Designing a minibinder for a phosphoesterase

An arginine is the most distinctive residue of this site on the target, a phosphoesterase. Its long, positively charged side chain rises from a strand that continues with valines and alanines, close to loops that contain prolines.

Target sequence: MELAIISDTHLPRGARVLPEACVARLRAADLILHAGDLMRAEVLDALEALGPPVAAVHGNVDDAGVLARLPERRVVAAGGARIGMVHDAGPAAGRLERLRRAFGDCDAVVFGHSHIPLHETSADGAFQIFNPGSPTDRRRQPQHTMGTATVDGGPPAFTLIALG

Starting minibinder, 92 residues: MEIEIERGRNSVIIRARDEDGNEYQFEIYIRGDKVFLVAEERTPDRRTDTTLLVERRDARREFDRFMSRFPIRSEEFREAALRELEELLRRR

In silico complex, binder last:
Amino acid sequence: MELAIISDTHLPRGARVLPEACVARLRAADLILHAGDLMRAEVLDALEALGPPVAAVHGNVDDAGVLARLPERRVVAAGGARIGMVHDAGPAAGRLERLRRAFGDCDAVVFGHSHIPLHETSADGAFQIFNPGSPTDRRRQPQHTMGTATVDGGPPAFTLIALG
Amino acid sequence: MEIEIERGRNSVIIRARDEDGNEYQFEIYIRGDKVFLVAEERTPDRRTDTTLLVERRDARREFDRFMSRFPIRSEEFREAALRELEELLRRR
Repeated sequence: MELAIISDTHLPRGARVLPEACVARLRAADLILHAGDLMRAEVLDALEALGPPVAAVHGNVDDAGVLARLPERRVVAAGGARIGMVHDAGPAAGRLERLRRAFGDCDAVVFGHSHIPLHETSADGAFQIFNPGSPTDRRRQPQHTMGTATVDGGPPAFTLIALG
Repeated sequence: MEIEIERGRNSVIIRARDEDGNEYQFEIYIRGDKVFLVAEERTPDRRTDTTLLVERRDARREFDRFMSRFPIRSEEFREAALRELEELLRRR
């Protein structure tokens, strides 16, 4: 199974649109994960219209429509893996172990908020954290990014995708 | 508890509210050979949401594993969700 992973899209702030390469990957996925900061509920509707189901959490700048529809946290079970989702993972110090404790029955956690793409694996190899960055609002990052994951009976195989 | 069922061609949404004001939702969506399941429980104090994506051929077995790890507290609602899943899987 293939997951497409995005976060911090911040639409429609300014003239931002999802890059075509991002949309193509979203359409091709079996499931779309969004780790928060959609800003408006219409963005969730637009993602759902792409075809694959959408599993999302709300973030810190999301409006009342998004907050009414999305949880703060969720767990996605796919391909034998369990993936936690939360927007704000807190400070970088101790984050991996903090997320592992908060999502104790998960193999990985997907998060956002910082707009900083990140993939970390625990020392024992049994737990991962992943931030896809932002496909539309790179801040100080050299590129816009998204993520993918292959889930097929083993640990999730995350990949960061540069979108320019 | 009153259970409301909204059936589509490849989907079902099951909703309920109990006398304590707790809300339950179970959503099933079938797309090709994949089944997407969402179970949600919302109380005044908390909201939990658990999601499953599986191969259609495995969906009944994986539903049991899914519910054993994150059981919706209402057995009546869980049984209704299972019945709707089984009904939807019998269609082509």

All structures and outcomes here are predictions from computation, and none has been checked by experiment. Each round edits the current lead, meaning the best binder so far, which at first is the starting design.

Round 1. Problem: What follows from E to L at position 55, on binder strand 5? Solution: The edit is predicted to weaken binding and is dropped. Both side chains rest against target M1, but elsewhere binder R31 loses its hydrogen bond to the backbone of target G51. A more hydrophobic residue gains no new partner here, and the cost may be indirect.

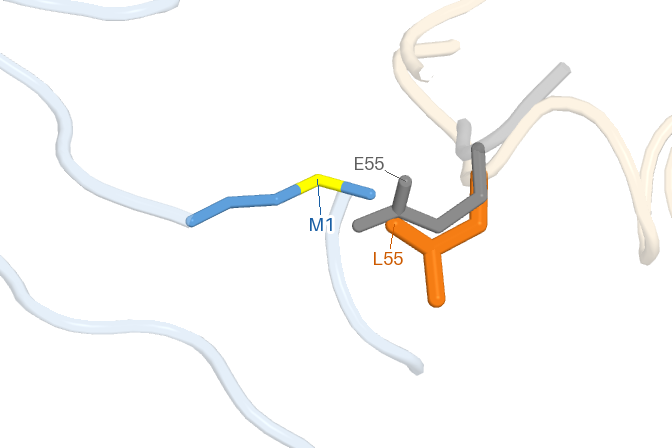
E to L at position 55 beside target M1, with the old side chain gray, the new one orange and the target's residues blue. Here and below, any dashes link polar atoms that lie close in one sampled model; the description keeps to bonds found in a majority of the models.

Round 2. Problem: How does L to M at position 52, on the same strand, fare? Solution: Predicted binding is about the same, so the current lead stays. Methionine lies against target A77 as leucine does, which suggests that the flexible chain can do the same job. Binder R69 stops touching target R82, at no evident cost.

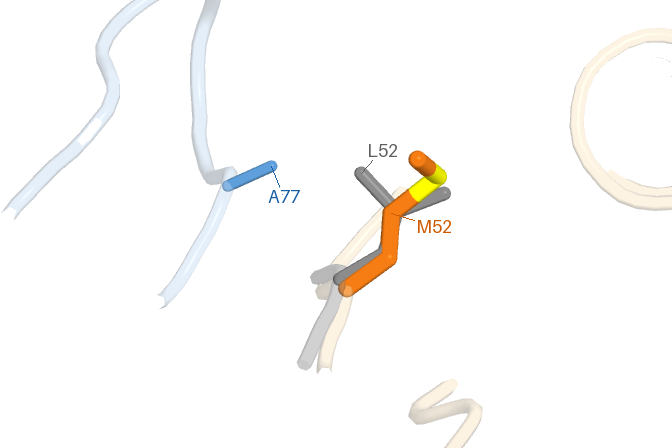
L to M at position 52, with target A77.

Round 3. Problem: What does L to F at position 53, also on strand 5, do? Solution: It is predicted to impair binding severely, and leucine stays. Binder L53 nestles among target M1, D30 and L31 while its backbone hydrogen-bonds to that of target A77. With phenylalanine, the binder cannot be placed reliably on the target. The ring may be too bulky for a spot where the strands must lie close.

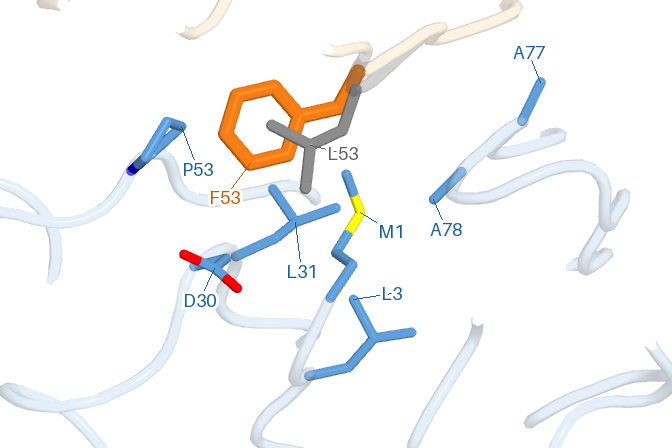
L to F at position 53, among target residues including M1, D30, L31 and A77.

Round 4. Problem: And L to M at position 53? Solution: This edit is predicted to weaken binding greatly and is discarded. Again no trustworthy bound arrangement emerges. Methionine is close to leucine in size, so bulk alone cannot account for both results. The surface around target M1 and L31 probably suits leucine's particular branched shape.

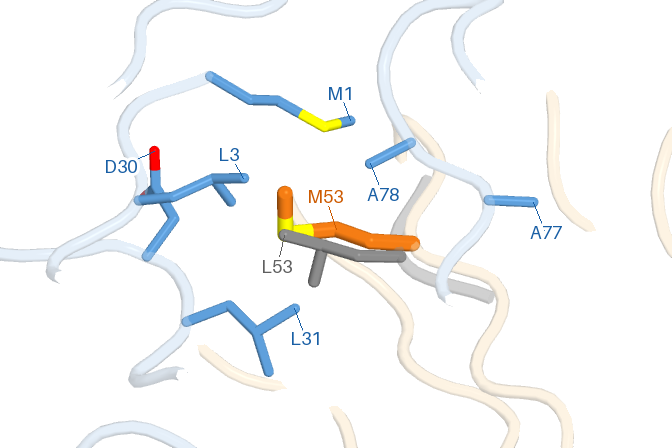
L to M at position 53, near target M1, D30, L31 and A77.

Round 5. Problem: What is the effect of R to S at position 47, earlier in strand 5? Solution: Serine is predicted to impair binding and is not kept. The arginine hydrogen-bonds to the backbone of target L67, R69 and L70, and lies along target L70 and P71. Serine, presumably too short, makes no lasting contact. Binder R69 also draws away from target R82.

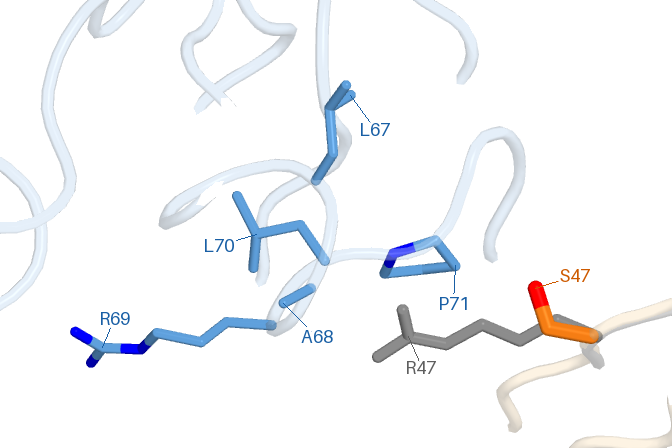
R to S at position 47, with the target stretch from L67 to P71.

Round 6. Problem: How does R to L at position 47 compare with the current lead? Solution: Binding is predicted to be essentially unchanged, and arginine remains. Leucine gives up the hydrogen bonds but still leans on target L70 and P71. The contact between binder R69 and target R82 disappears just as it does with serine, so nonpolar contact at position 47 is the likelier difference between the two edits.

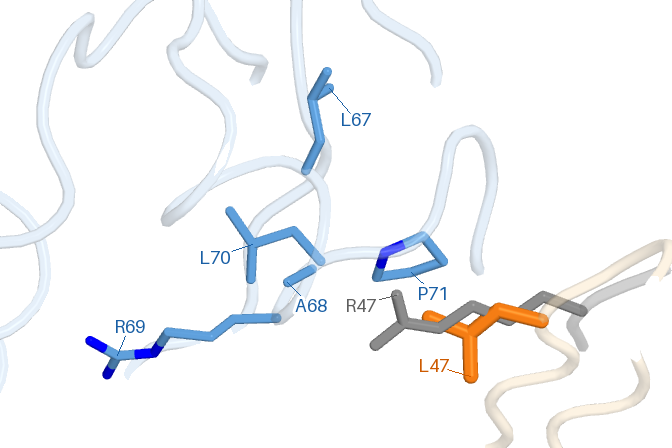
R to L at position 47, with target L67, A68, R69, L70 and P71.

Round 7. Problem: What comes of R to H at position 31, on binder strand 3? Solution: Histidine is predicted to improve binding, and this design becomes the current lead. It keeps the hydrogen bond to the backbone of target G51, stays against target G51 and P52, and now meets target P53 as well. A compact, flat ring plausibly fits this proline-rich loop better than a long, mobile chain.

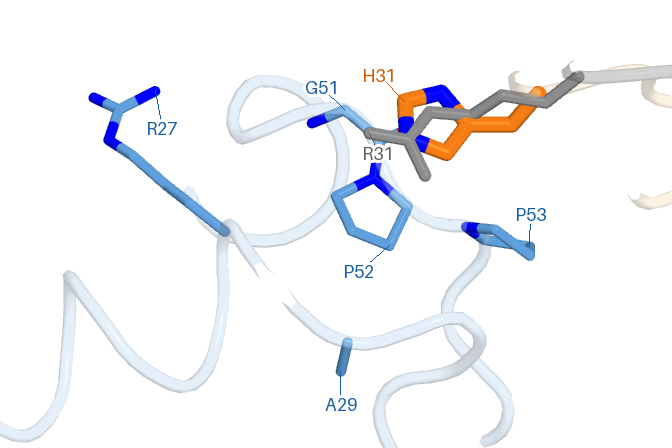
R to H at position 31, near target G51, P52 and P53.

Round 8. Problem: What about Y to H at position 29, on the same strand? Solution: The change is predicted to weaken binding, so tyrosine stays. In the current lead, binder Y29 sits against target P53 and hydrogen-bonds to the backbone of target G51. Histidine holds neither contact, probably because its reach is shorter. Binder T51 also trades its hydrogen bond to target R74 for one to the backbone of target V75.

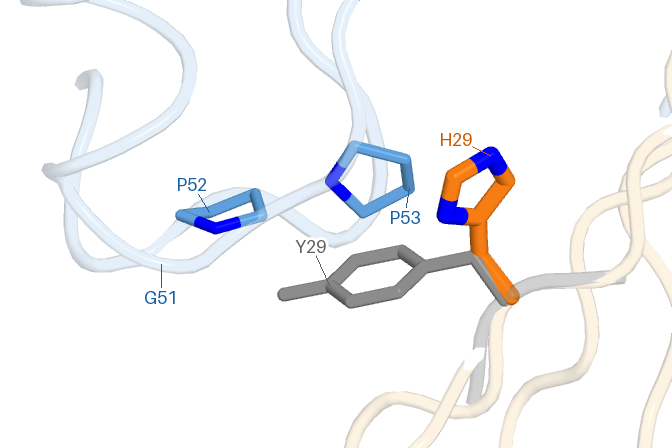
Y to H at position 29, with target G51, P52 and P53.

Round 9. Problem: How does the binder respond to E to W at position 55? Solution: Tryptophan is predicted to impair binding sharply and is rejected. It touches target M1 just as glutamate does, so the contacts do not explain the drop. Together with round 1, the result suggests that large hydrophobic side chains are a poor match for this position.

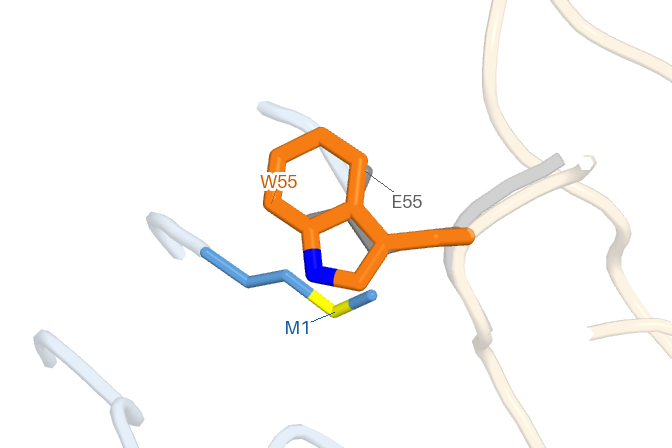
E to W at position 55, beside target M1.

Round 10. Problem: What does R to Q at position 47 bring? Solution: It is predicted to weaken binding by a wide margin, and the current lead stands. In this lead the arginine's only steady partner is target P71, and glutamine has none. That fits rounds 5 and 6 if contact with the proline is what matters, although it leaves the size of this loss unexplained.

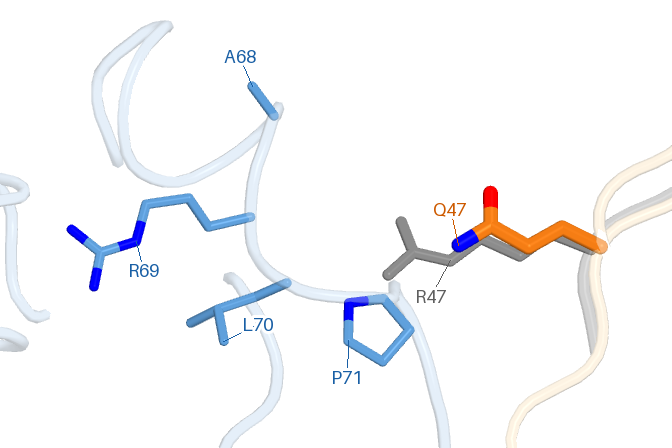
R to Q at position 47, with target A68, R69, L70 and P71.

Round 11. Problem: What happens when strand 5 takes T to V at position 51, L to Q at position 53 and E to L at position 55? Solution: Together they are predicted to impair binding heavily, and none is kept. Binder T51 normally hydrogen-bonds to target R74, touches target V76 and pairs its backbone with target V75 and A77. The edited complex is too uncertain for its contacts to be read. Valine removes a hydroxyl, glutamine makes the sensitive position 53 polar, and leucine repeats round 1, but the blame cannot be divided among them.

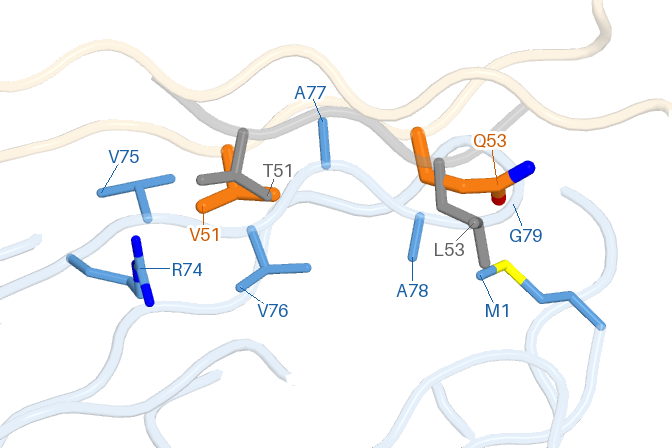
T to V at position 51 and L to Q at position 53, with target M1 and R74 through G79.

Round 12. Problem: What is the result of L to I at position 52? Solution: Isoleucine is predicted to weaken binding substantially, so leucine remains. Both isomers contact target A77, and the contacts offer no explanation. Since methionine is tolerated, branching next to the backbone may be the difficulty, even though such residues usually suit strands.

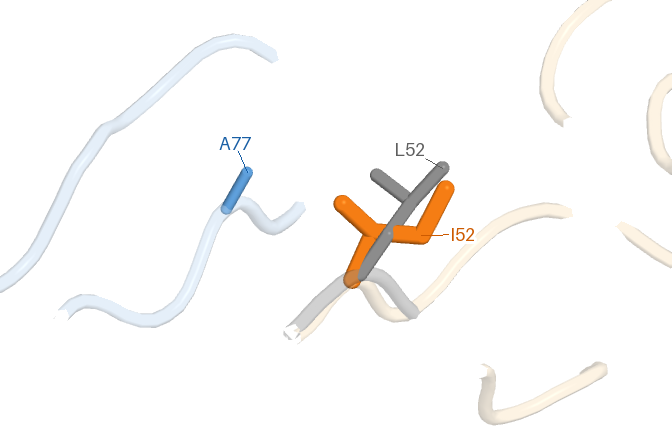
L to I at position 52, beside target A77.

Round 13. Problem: How does V to D at position 38, on binder strand 4, turn out? Solution: Aspartate is predicted to strengthen binding and joins H31 in the current lead. Valine only grazes target R74, the site's prominent arginine, whereas aspartate forms a salt bridge with it. Binder D49 also gains packing and a salt bridge with that arginine, and binder R42 gains a hydrogen bond to the backbone of target A68. Answering the positive charge is the likely benefit.

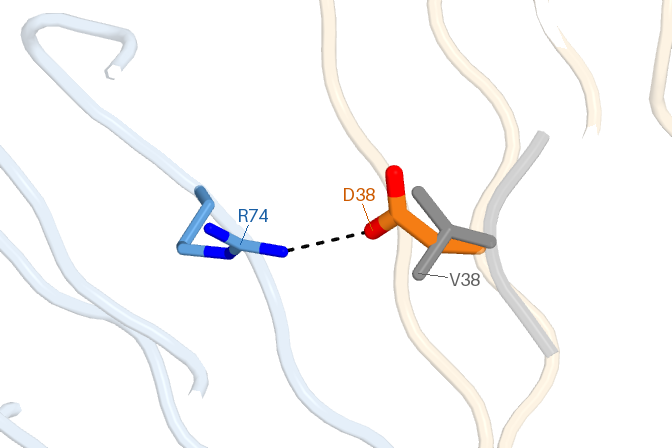
V to D at position 38, with target R74.

Round 14. Problem: What is the joint effect of K to R at position 34 on strand 4, D to E at position 49 on strand 5 and R to N at position 69 on helix 1? Solution: The set is predicted to impair binding and is left behind. Binder R34 preserves lysine's contact with target M1 and its salt bridge to target D30. Binder E49 still meets target P71 and bridges to target R74, but loses the backbone pairing with target V75. Binder N69 removes a positive charge from beside target R82 and makes no stable contact. The lost pairing is a plausible cause, though no edit is tested alone.

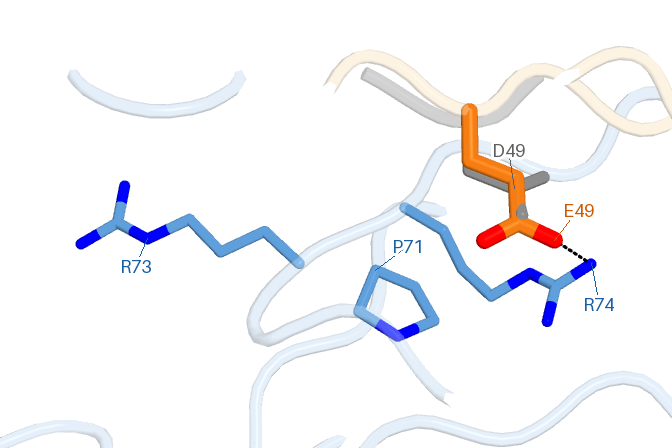
D to E at position 49, with target P71, R73 and R74.

Round 15. Problem: What follows from D to A at position 64, on binder helix 1? Solution: Predicted binding holds about level, and the edit is not adopted. Neither residue keeps in touch with the target, which probably explains why removing the charge matters so little.

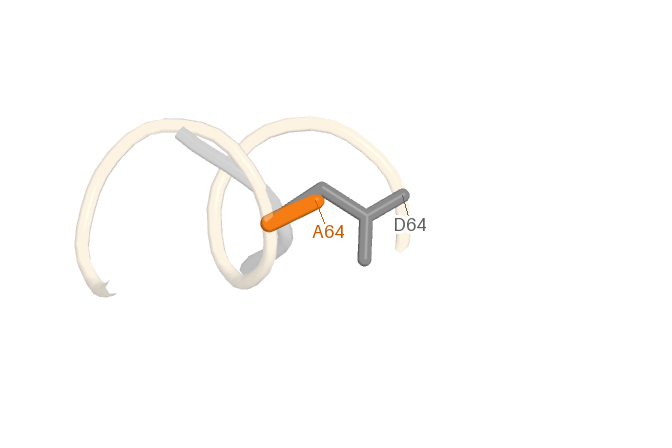
D to A at position 64, with no target residue near enough to be drawn.

Round 16. Problem: How does K to D at position 34 fare? Solution: Reversing the charge is predicted to weaken binding drastically, and lysine stays. Binder K34 lies against target M1 and D30 and forms a salt bridge with the latter. The aspartate version has no dependable placement on the target. A short acidic chain would be expected to lose that bridge and repel target D30.

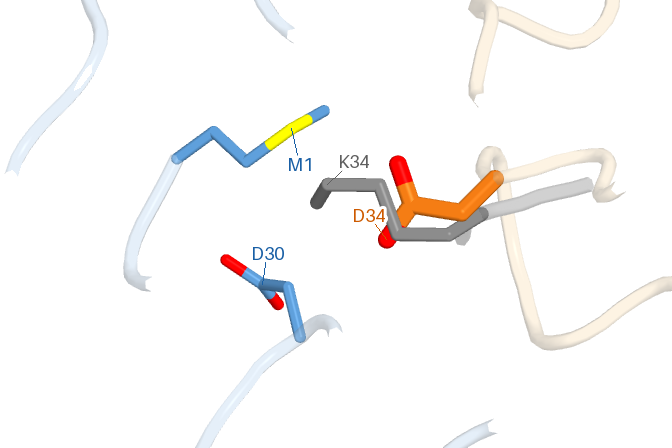
K to D at position 34, with target M1 and D30.

Round 17. Problem: What comes of D to G at position 18 on strand 2, together with D to A at position 49 and E to P at position 55? Solution: The combination is predicted to improve binding, and all three edits enter the current lead. Binder A49 gives up a salt bridge to target R74 but still touches that residue and target P71, and its backbone now pairs with target R73 as well as V75. Binder R47 gains backbone pairing with target E72 while losing a hydrogen bond to the backbone of target L70. Binder P55 keeps the contact with target M1, and position 18 has no steady partner before or after. Longer strand pairing may underlie the gain, but no single edit can be credited.

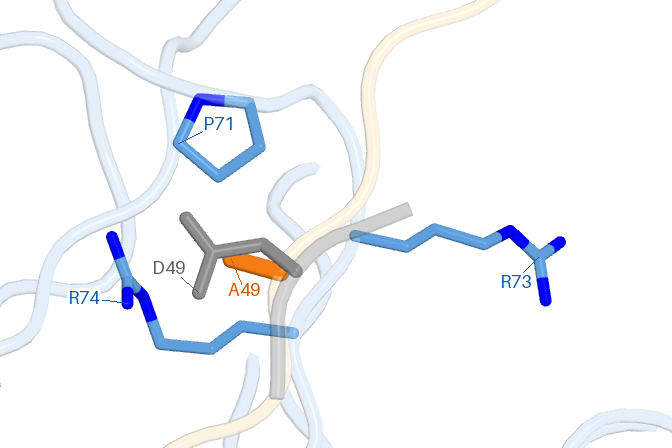
D to A at position 49, with target P71, R73 and R74.

Round 18. Problem: What do I to V at position 30 on strand 3, P to A at position 44 in a loop and T to Y at position 50 on strand 5 do together? Solution: They leave predicted binding much as it is and are not carried forward. Positions 30 and 44 make no lasting target contact, and tyrosine, like threonine, merely brushes target V75. The larger side chain apparently finds little to hold.

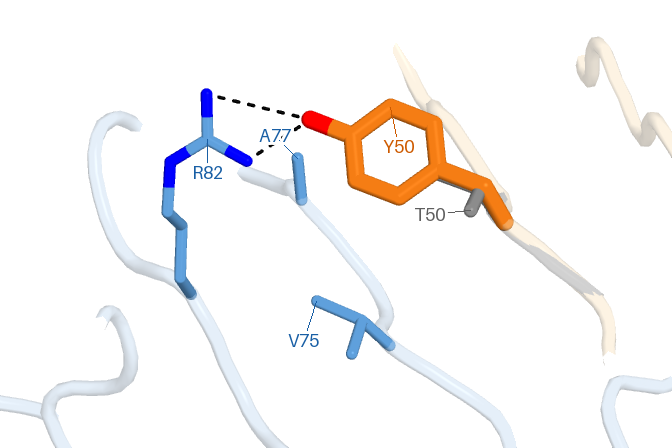
T to Y at position 50, with target V75, A77 and R82.

The best design overall is the lead from round 17, which is predicted to bind far better than the start. It carries D to G at position 18, R to H at position 31, V to D at position 38, D to A at position 49 and E to P at position 55.

Final sequence: MEIEIERGRNSVIIRARGEDGNEYQFEIYIHGDKVFLDAEERTPDRRTATTLLVPRRDARREFDRFMSRFPIRSEEFREAALRELEELLRRR

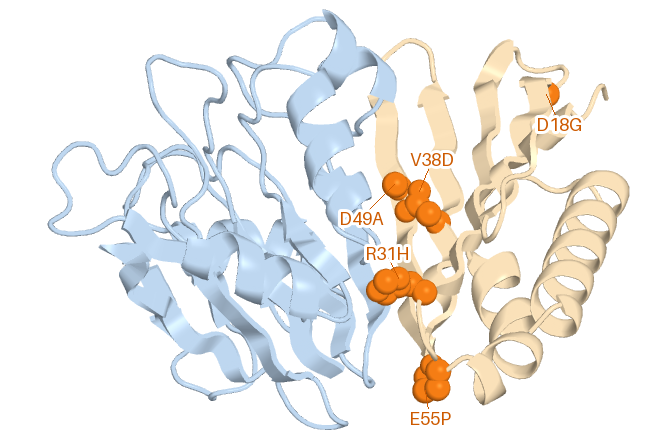
The whole final complex, with the target pale blue, the binder pale orange and the side chains that differ from the start as orange spheres.

For this target, the predictions favor a binder strand that pairs backbone to backbone with the target from E72 to A77, through binder positions 47, 49, 51 and 53. Along it they favor leucine at 53, leucine or methionine at 52, and a side chain at 47 that stays against target P71, as arginine and leucine do. Binder T51 hydrogen-bonds to target R74, while alanine at 49 and proline at 55 are supported only as part of a combination.

On the neighboring strands, the predictions favor complementary charges, with aspartate at 38 facing target R74 and lysine at 34 facing target D30. They also favor tyrosine at 29 and histidine at 31 against the target loop from G51 to P53. They count against an acid at 34, phenylalanine or methionine at 53, isoleucine at 52, serine or glutamine at 47, histidine at 29, and leucine or tryptophan at 55.